# Reading a nanobody interface on a PqqD family protein

Our starting design is a nanobody that lays its CDR3 loop across the helices and a strand of a bacterial PqqD family protein, with CDR1 and CDR2 alongside. Every structure and outcome we discuss is a computed estimate, and none is measured.

Here is the target: MENKRNPMRKQDLVWREVDGEVVILTSDNKLMHVLNDVGSRIWTLLDGEHDLAAIAAIISTEYGEAEDTIKKDLVEHLEKLRQLNLLEE

And here is the starting nanobody: QVQLVESGGGLVQAGGSLRLSCVVSGSIFGIYNMGWYRQAPGKQRELVAAISSGGNTNYVDSVKGRFTISKDNAKKTVYLQMNSLKPEDTADYFCNLKLSRFITDGVWGQGTQVTVSS

A model of the two together, with the target as the first chain:
């Protein structure tokens, strides 16, 4: 896979969906995160088959929010996930 | 695990000042958006002040000009400087941190009580 193409959650993460919300348990950074409904949908799209623009378009359509707003927030979110080692390189 | 410990609360007379501190344990402090919230008895928890990971601040109107949020990345600490305190500021004060808008609750501290007497 080429670097910085399609974001993909790390394969060795322990995570699960509880009542529609994704809970992430990480062994490296010792953080547990509970993603909200939109964040959980984004997480399922971090599968290596969607680029940032595609994810933003899907979220915009499904949740009725402006695509440019979603892109801005998604860039922030993904960069923080990368800093926490939750995404594949 | 990330933990938050608030301190600096107490009893103070109206017009006085307090500085609240929130110490964050964890390896990556600077990535979080952080905020101070308060809850008076019988009321809903409300945002008081927020500071983004990039340093942008936001305040509820009732505290603008009196309260200042700041952080010290080296000490992994978020502060709330509270000046010109009023009895209406009496509440439990809580620190919160989140990665982004896509997180349900983030991490909360246990709170520190502020009581402002007239």
């Amino acid at each position: 896979m080429e670097n910085k193409r399609n974001p993909m959650r790390k394969q060795d993460l322990v995570w699960r969906e509880v009542d529609g919300e994704v809970v992430i348990l990480t062994s490296d950074n010792k953080l547990m995160h509970v993603l909200n409904d939109v964040g959980s949908r984004i997480w399922t799209l971090l599968d290596g088959e969607h680029d940032l623009a595609a994810i933003a378009a899907i979220i915009s359509t499904e949740y009725g929010e402006a695509e440019d707003t979603i892109k801005k927030d998604l860039v922030e979110h993904l960069e923080k996930l990368r800093q926490l080692n939750l995404l594949e390189e | 695990q990330v933990q938050l410990v608030e301190s600096g609360g107490g009893l103070v007379q109206a017009g006085g000042s307090l500085r609240l501190s929130c110490v964050v344990s964890g390896s990556i402090f600077g990535i979080y958006n952080m905020g101070w919230y308060r809850q008076a008895p019988g009321k809903q928890r409300e945002l008081v002040a927020a500071i983004s990971s990039g340093g942008n601040t936001n305040y509820v109107d009732s505290v603008k000009g009196r309260f200042t949020i700041s952080k010290d990345n080296a000490k992994k600490t978020v502060y709330l400087q509270m000046n010109s305190l009023k009895p209406e500021d009496t509440a439990d004060y809580f620190c919160n941190l989140k990665l982004s808008r896509f997180i349900t609750d983030g991490v909360w501290g246990q709170g520190t009580q502020v009581t402002v007497s007239s």

We number each chain sequentially, without an antibody scheme. In CDR3, Phe102 nestles against the target's Val38, Gly39, Ile42, Asp73 and His77. The backbones of Phe102 and Thr104 pair with target Asn36 and Val34, respectively, while Arg101 forms salt bridges with target Glu65 and Asp73. Nearby, the binder's Ile31, Asn33, Ser53 and Leu99 all hydrogen-bond to target Lys80.

Every mutation is in the nanobody, and each design is built on and compared with the best so far, which we call the template.

## 1. p.Leu99Tyr and p.Arg101Lys

We begin with p.Leu99Tyr and p.Arg101Lys, which together underperform in silico. In the template, Leu99 rests on target His33, Lys80 and Leu84, and Arg101 reaches the acidic patch. The variant cannot be placed reliably. Tyrosine may be too bulky, or lysine a poorer bridge between carboxylates, but we cannot separate the two.

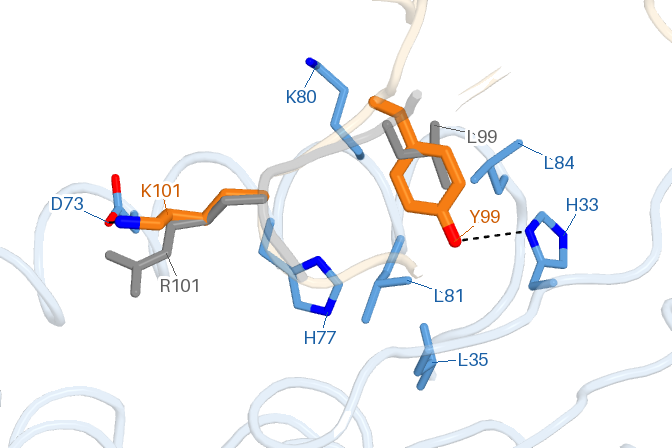
Here are p.Leu99Tyr and p.Arg101Lys, old side chains gray and new orange, with target residues including His33, Asp73 and Lys80 in blue. Only one of the repeated predictions is pictured each time, with dashes for its possible hydrogen bonds; the description keeps to bonds found in a majority of the models.

## 2. p.Arg101Pro and p.Asp105Asn

Combining p.Arg101Pro with p.Asp105Asn gives a predicted loss. There is no trustworthy pose to inspect. Since Asp105 has no stable target contact to lose, suspicion falls on proline, which cannot form arginine's salt bridges.

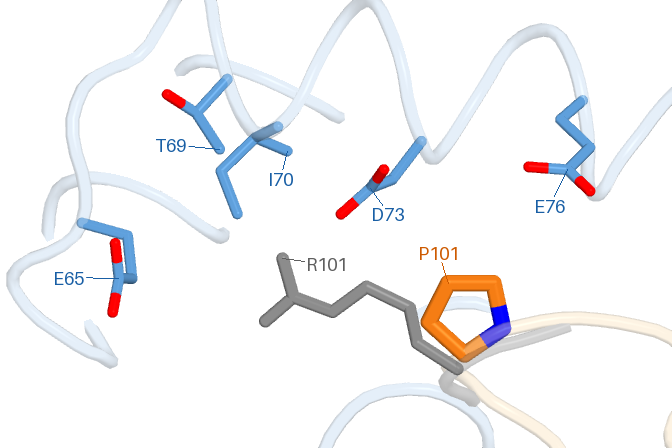
We see p.Arg101Pro near target Glu65, Thr69 and Asp73.

## 3. p.Thr104His

With p.Thr104His, the design ranks higher and becomes the template. Histidine keeps the hydrogen bond to target Glu21, the backbone pairing with Val34 and the packing against Glu21, Val34 and Asn36. It gives up threonine's hydrogen bonds to the target backbone at Leu35 and Asn36. Those bonds seem dispensable, though the contacts do not explain the gain.

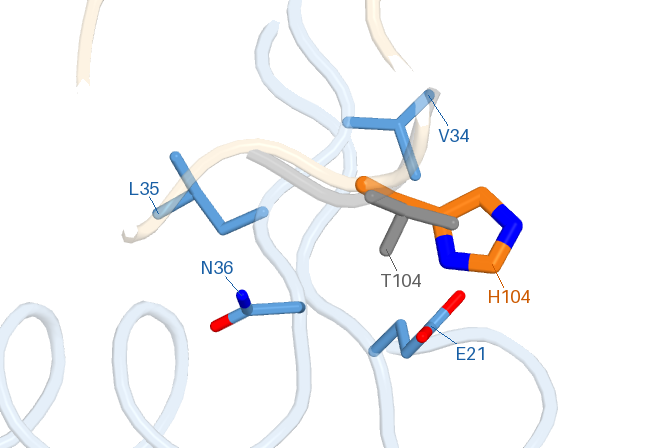
Target Glu21, Val34, Leu35 and Asn36 surround p.Thr104His.

## 4. p.Tyr32Leu

The CDR1 mutation p.Tyr32Leu is expected to hurt badly. Tyr32 only grazes target His33, yet with leucine the complex has no dependable pose. Perhaps the aromatic ring supports the nanobody's own loops.

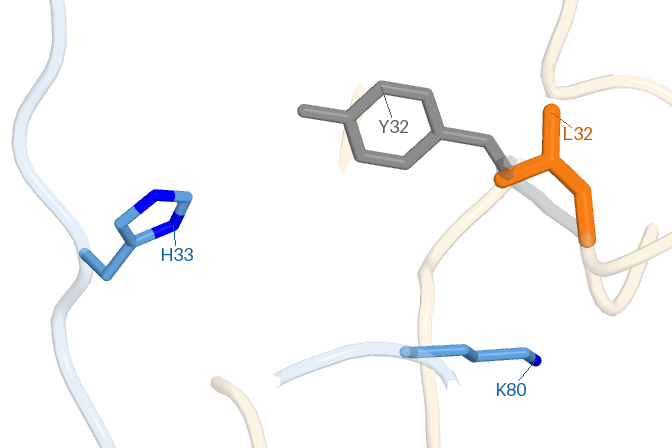
This view shows p.Tyr32Leu with target His33 and Lys80.

## 5. p.Met34Tyr and p.His104Ser

Together, p.Met34Tyr and p.His104Ser outperform the template in silico, and we carry both forward. The small serine still hydrogen-bonds to target Glu21 and pairs with Val34, although it no longer packs against Glu21. Binder position 34 makes no lasting target contact before or after, and binder Asn33 loses its bond to target Glu76. Nothing here clearly explains the gain or assigns it to either mutation.

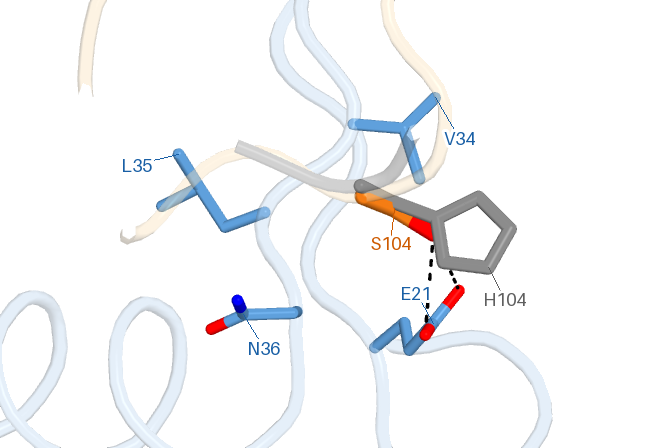
Here p.His104Ser sits beside target Glu21, Val34 and Asn36.

## 6. p.Ile103Met

On its own, p.Ile103Met ranks lower. Isoleucine merely brushes target Val34, Leu35 and Asn36, whereas methionine lies against His33 and Leu35 and makes a backbone hydrogen bond to Asn36. So added contact need not improve a design. Ordering a flexible side chain may carry a cost, but that is conjecture.

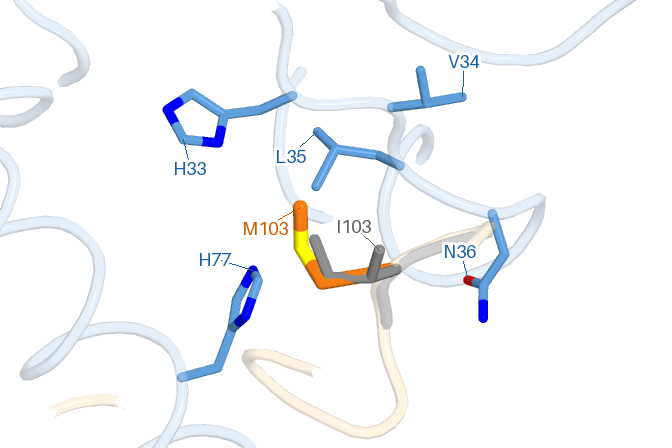
We see p.Ile103Met along the target stretch from His33 to Asn36.

## 7. p.Asn33Ala and p.Ser104Thr

Pairing p.Asn33Ala with p.Ser104Thr brings a large predicted loss. The pose is uncertain, but alanine cannot supply Asn33's side-chain hydrogen bond to target Lys80. Threonine also restores a residue we have already seen outranked at position 104, so both changes may contribute.

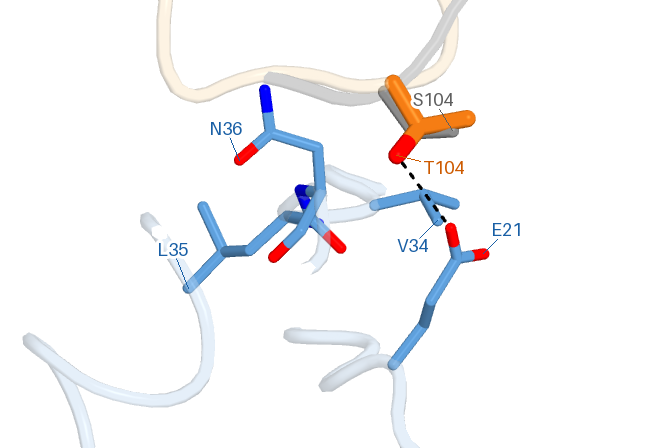
Target Glu21, Val34 and Asn36 frame p.Ser104Thr.

## 8. p.Tyr32Asp

Next, p.Tyr32Asp severely underperforms in silico. Tyr32 has no persistent target contact in this template, and the variant finds no convincing placement. Both a hydrophobic and an acidic replacement now fare poorly, which suggests a structural role for the ring.

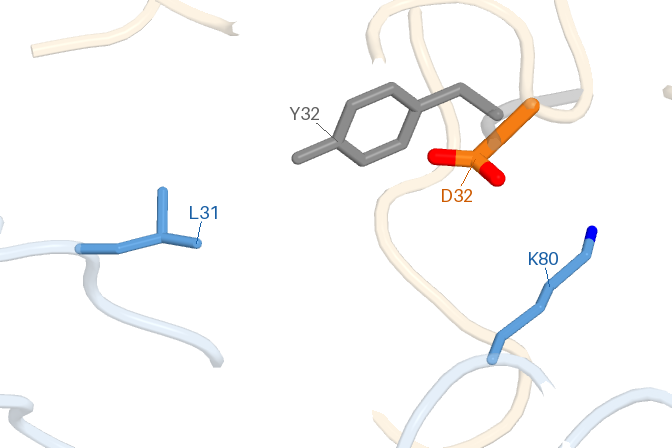
Laid onto the template's pose, p.Tyr32Asp appears with target Leu31 and Lys80.

## 9. p.Ile103Met and p.Gly106Ser

The combination of p.Ile103Met and p.Gly106Ser ranks about level with the template, which we keep. Met103 again leans on target His33 and Leu35, while position 106 still lacks a stable target contact. Elsewhere, binder Asn33 regains its bond to target Glu76, and binder Asp105 packs against target Val34 and bonds to its backbone. These additions may offset methionine's cost.

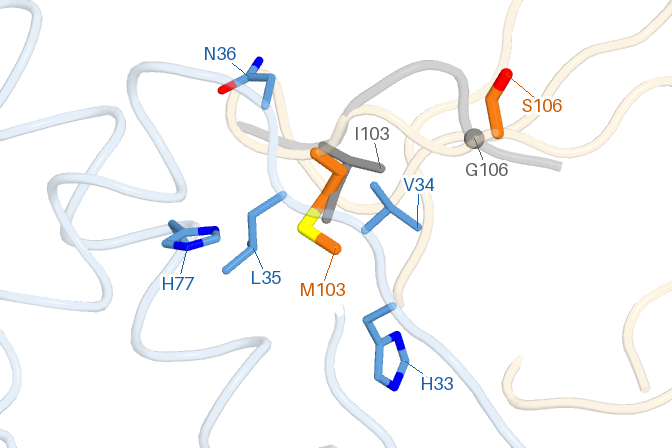
Both p.Ile103Met and p.Gly106Ser appear with target His33, Val34 and Leu35.

## 10. p.Ser53Gln and p.Ser100Gln

Introducing p.Ser53Gln and p.Ser100Gln is expected to hurt greatly. In the template, Ser53 hydrogen-bonds to target Lys80, and Ser100 both bonds to and rests against target His77. Glutamine is also polar, but may be too long for one or both sites. Without a credible pose, we cannot check.

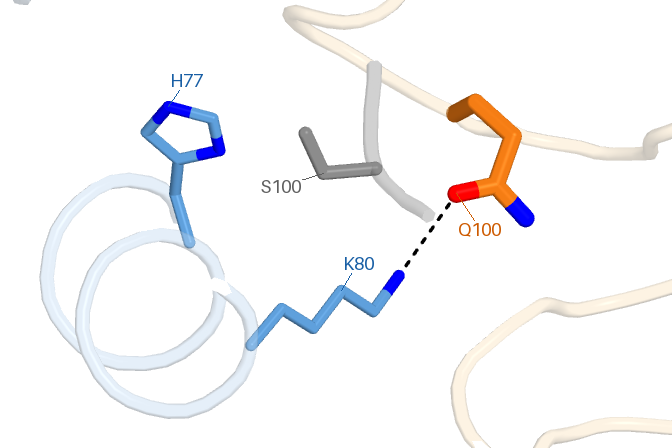
Here is p.Ser100Gln beside target His77 and Lys80.

## 11. p.Ile31Gln and p.Ile103Leu

With p.Ile31Gln and p.Ile103Leu, the design ranks far lower. Its binding geometry is unresolved. Ile31 ordinarily lies against target Lys80, Gln83 and Leu84, while Ile103 makes only glancing contact. Putting a polar amide in that CDR1 packing site is a plausible cause, though the pair does not isolate it.

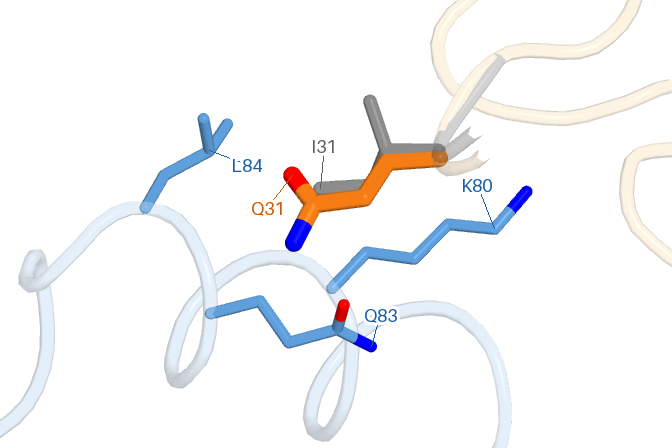
Superimposed on the template's pose, p.Ile31Gln appears with target Lys80, Gln83 and Leu84.

## 12. p.Tyr32Lys and p.Ser100Ala

For p.Tyr32Lys with p.Ser100Ala, the predicted loss is large. No reliable pose emerges. Alanine lacks the hydroxyl that bonds to target His77, but earlier designs suggest that losing Tyr32 could be enough by itself.

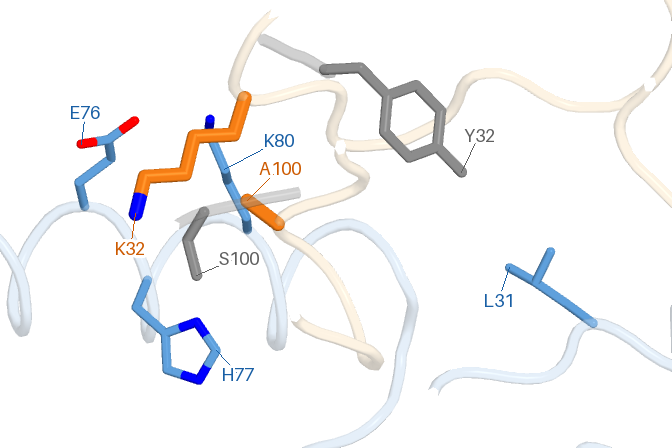
On the template's pose, p.Ser100Ala and p.Tyr32Lys are overlaid with target Leu31, Glu76, His77 and Lys80.

## 13. p.Gly106Ser

Taken alone, p.Gly106Ser underperforms in silico. Neither residue consistently touches the target, and binder Asp105 actually gains packing against target Val34, so the contacts offer no explanation. Notice that this mutation and p.Ile103Met each rank lower alone yet roughly break even together: their effects do not simply add.

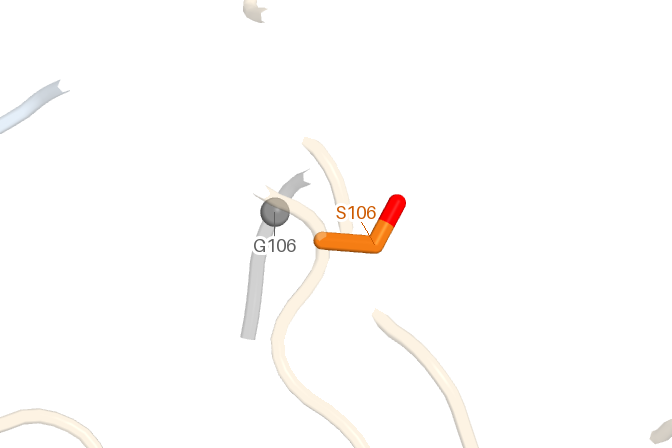
We see p.Gly106Ser, with no target residue near enough to draw.

## 14. p.Asn33Glu and p.Arg101Pro

Together, p.Asn33Glu and p.Arg101Pro rank much lower. Glu33 forms a salt bridge with target Lys80, but that lysine loses binder Ser53's hydrogen bond and Ile31's packing. Pro101 retains the backbone bond to target Asn36 while forfeiting the salt bridges to Glu65 and Asp73. These losses apparently outweigh the gains, which include binder Gln1 and Val2 meeting target Lys30 and Leu31.

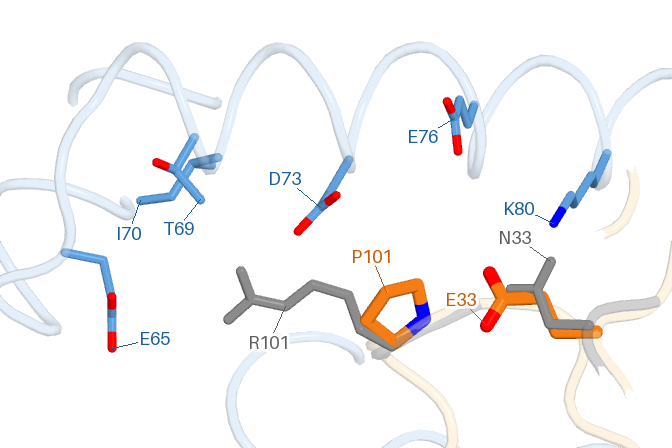
Target Glu65, Asp73, Glu76 and Lys80 accompany p.Arg101Pro and p.Asn33Glu.

## 15. p.Gly30Thr and p.Ile103Asp

The pair p.Gly30Thr and p.Ile103Asp yields a predicted gain, and both enter the template. Asp103 makes a backbone hydrogen bond to target Asn36, while position 30 still has no steady partner on the target. Binder Tyr32 now settles against target His33, and binder Ile31 stops packing against Lys80. Met103 makes the same Asn36 bond in a lower-ranking design, so that bond is unlikely to be the whole story. Either mutation may subtly adjust the loops.

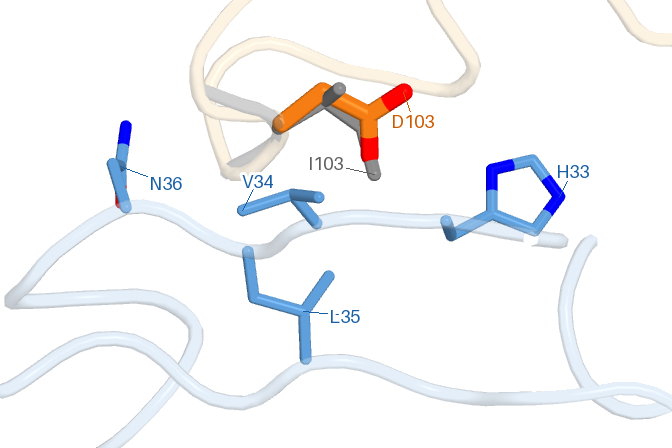
Here p.Ile103Asp lies alongside target His33, Val34, Leu35 and Asn36.

## 16. p.Phe102Ile

The mutation p.Phe102Ile is expected to hurt substantially. Isoleucine still touches target Val38, Ile42, Asp73 and His77, but loses Gly39, and the pose shifts. Binder Arg101 loses its links to target Asn36 and Glu65, and binder Tyr32 leaves His33. We can infer that the flat ring seats the loop in a way a smaller, branched side chain cannot.

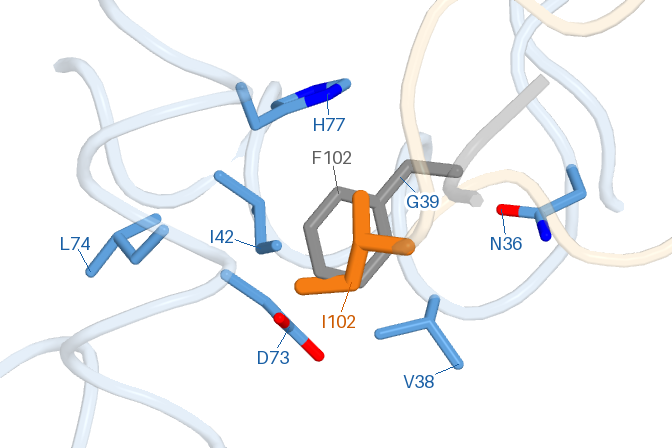
Target Val38, Gly39, Ile42 and His77 surround p.Phe102Ile.

## What this target wants

Design 15 is the overall best, carrying p.Gly30Thr, p.Met34Tyr, p.Ile103Asp and p.Thr104Ser relative to the start. It ranks far higher than the starting nanobody, and its predicted interface is moderately confident.

Here is its sequence: QVQLVESGGGLVQAGGSLRLSCVVSGSIFTIYNYGWYRQAPGKQRELVAAISSGGNTNYVDSVKGRFTISKDNAKKTVYLQMNSLKPEDTADYFCNLKLSRFDSDGVWGQGTQVTVSS

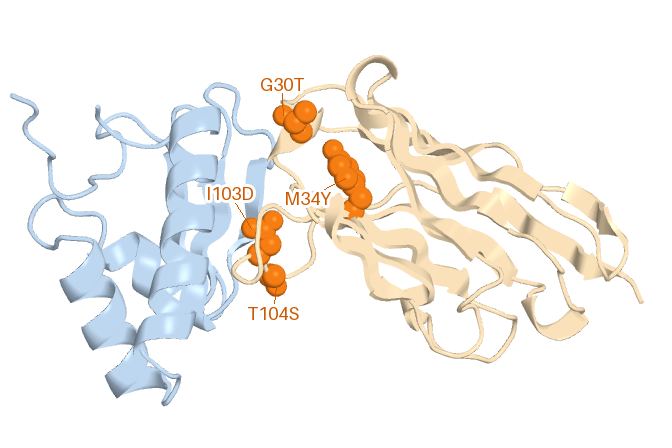
The whole complex shows the target in pale blue and the binder in pale orange, with side chains that differ from the start as orange spheres.

The predictions favor a CDR3 anchored by aromatic Phe102 against the target helices, with positively charged Arg101 facing target Glu65 and Asp73. They favor backbone pairing with target Val34 and Asn36, and a side chain at binder position 104 that can hydrogen-bond to Glu21. The best design has serine there and aspartate at 103, although each arrives with a second mutation.

Around target His77, Lys80 and Leu84, the predictions favor keeping the binder's hydrophobic Ile31 and Leu99 and its compact, polar Asn33, Ser53 and Ser100. That evidence also comes from paired mutations, so it is less certain.

They argue against replacing Tyr32, however little it touches the target, against isoleucine at 102, and against introducing Met103 or Ser106 alone. Every design that gives up Arg101 also ranks lower, so the safer predicted course is to preserve these anchors and explore the positions around them.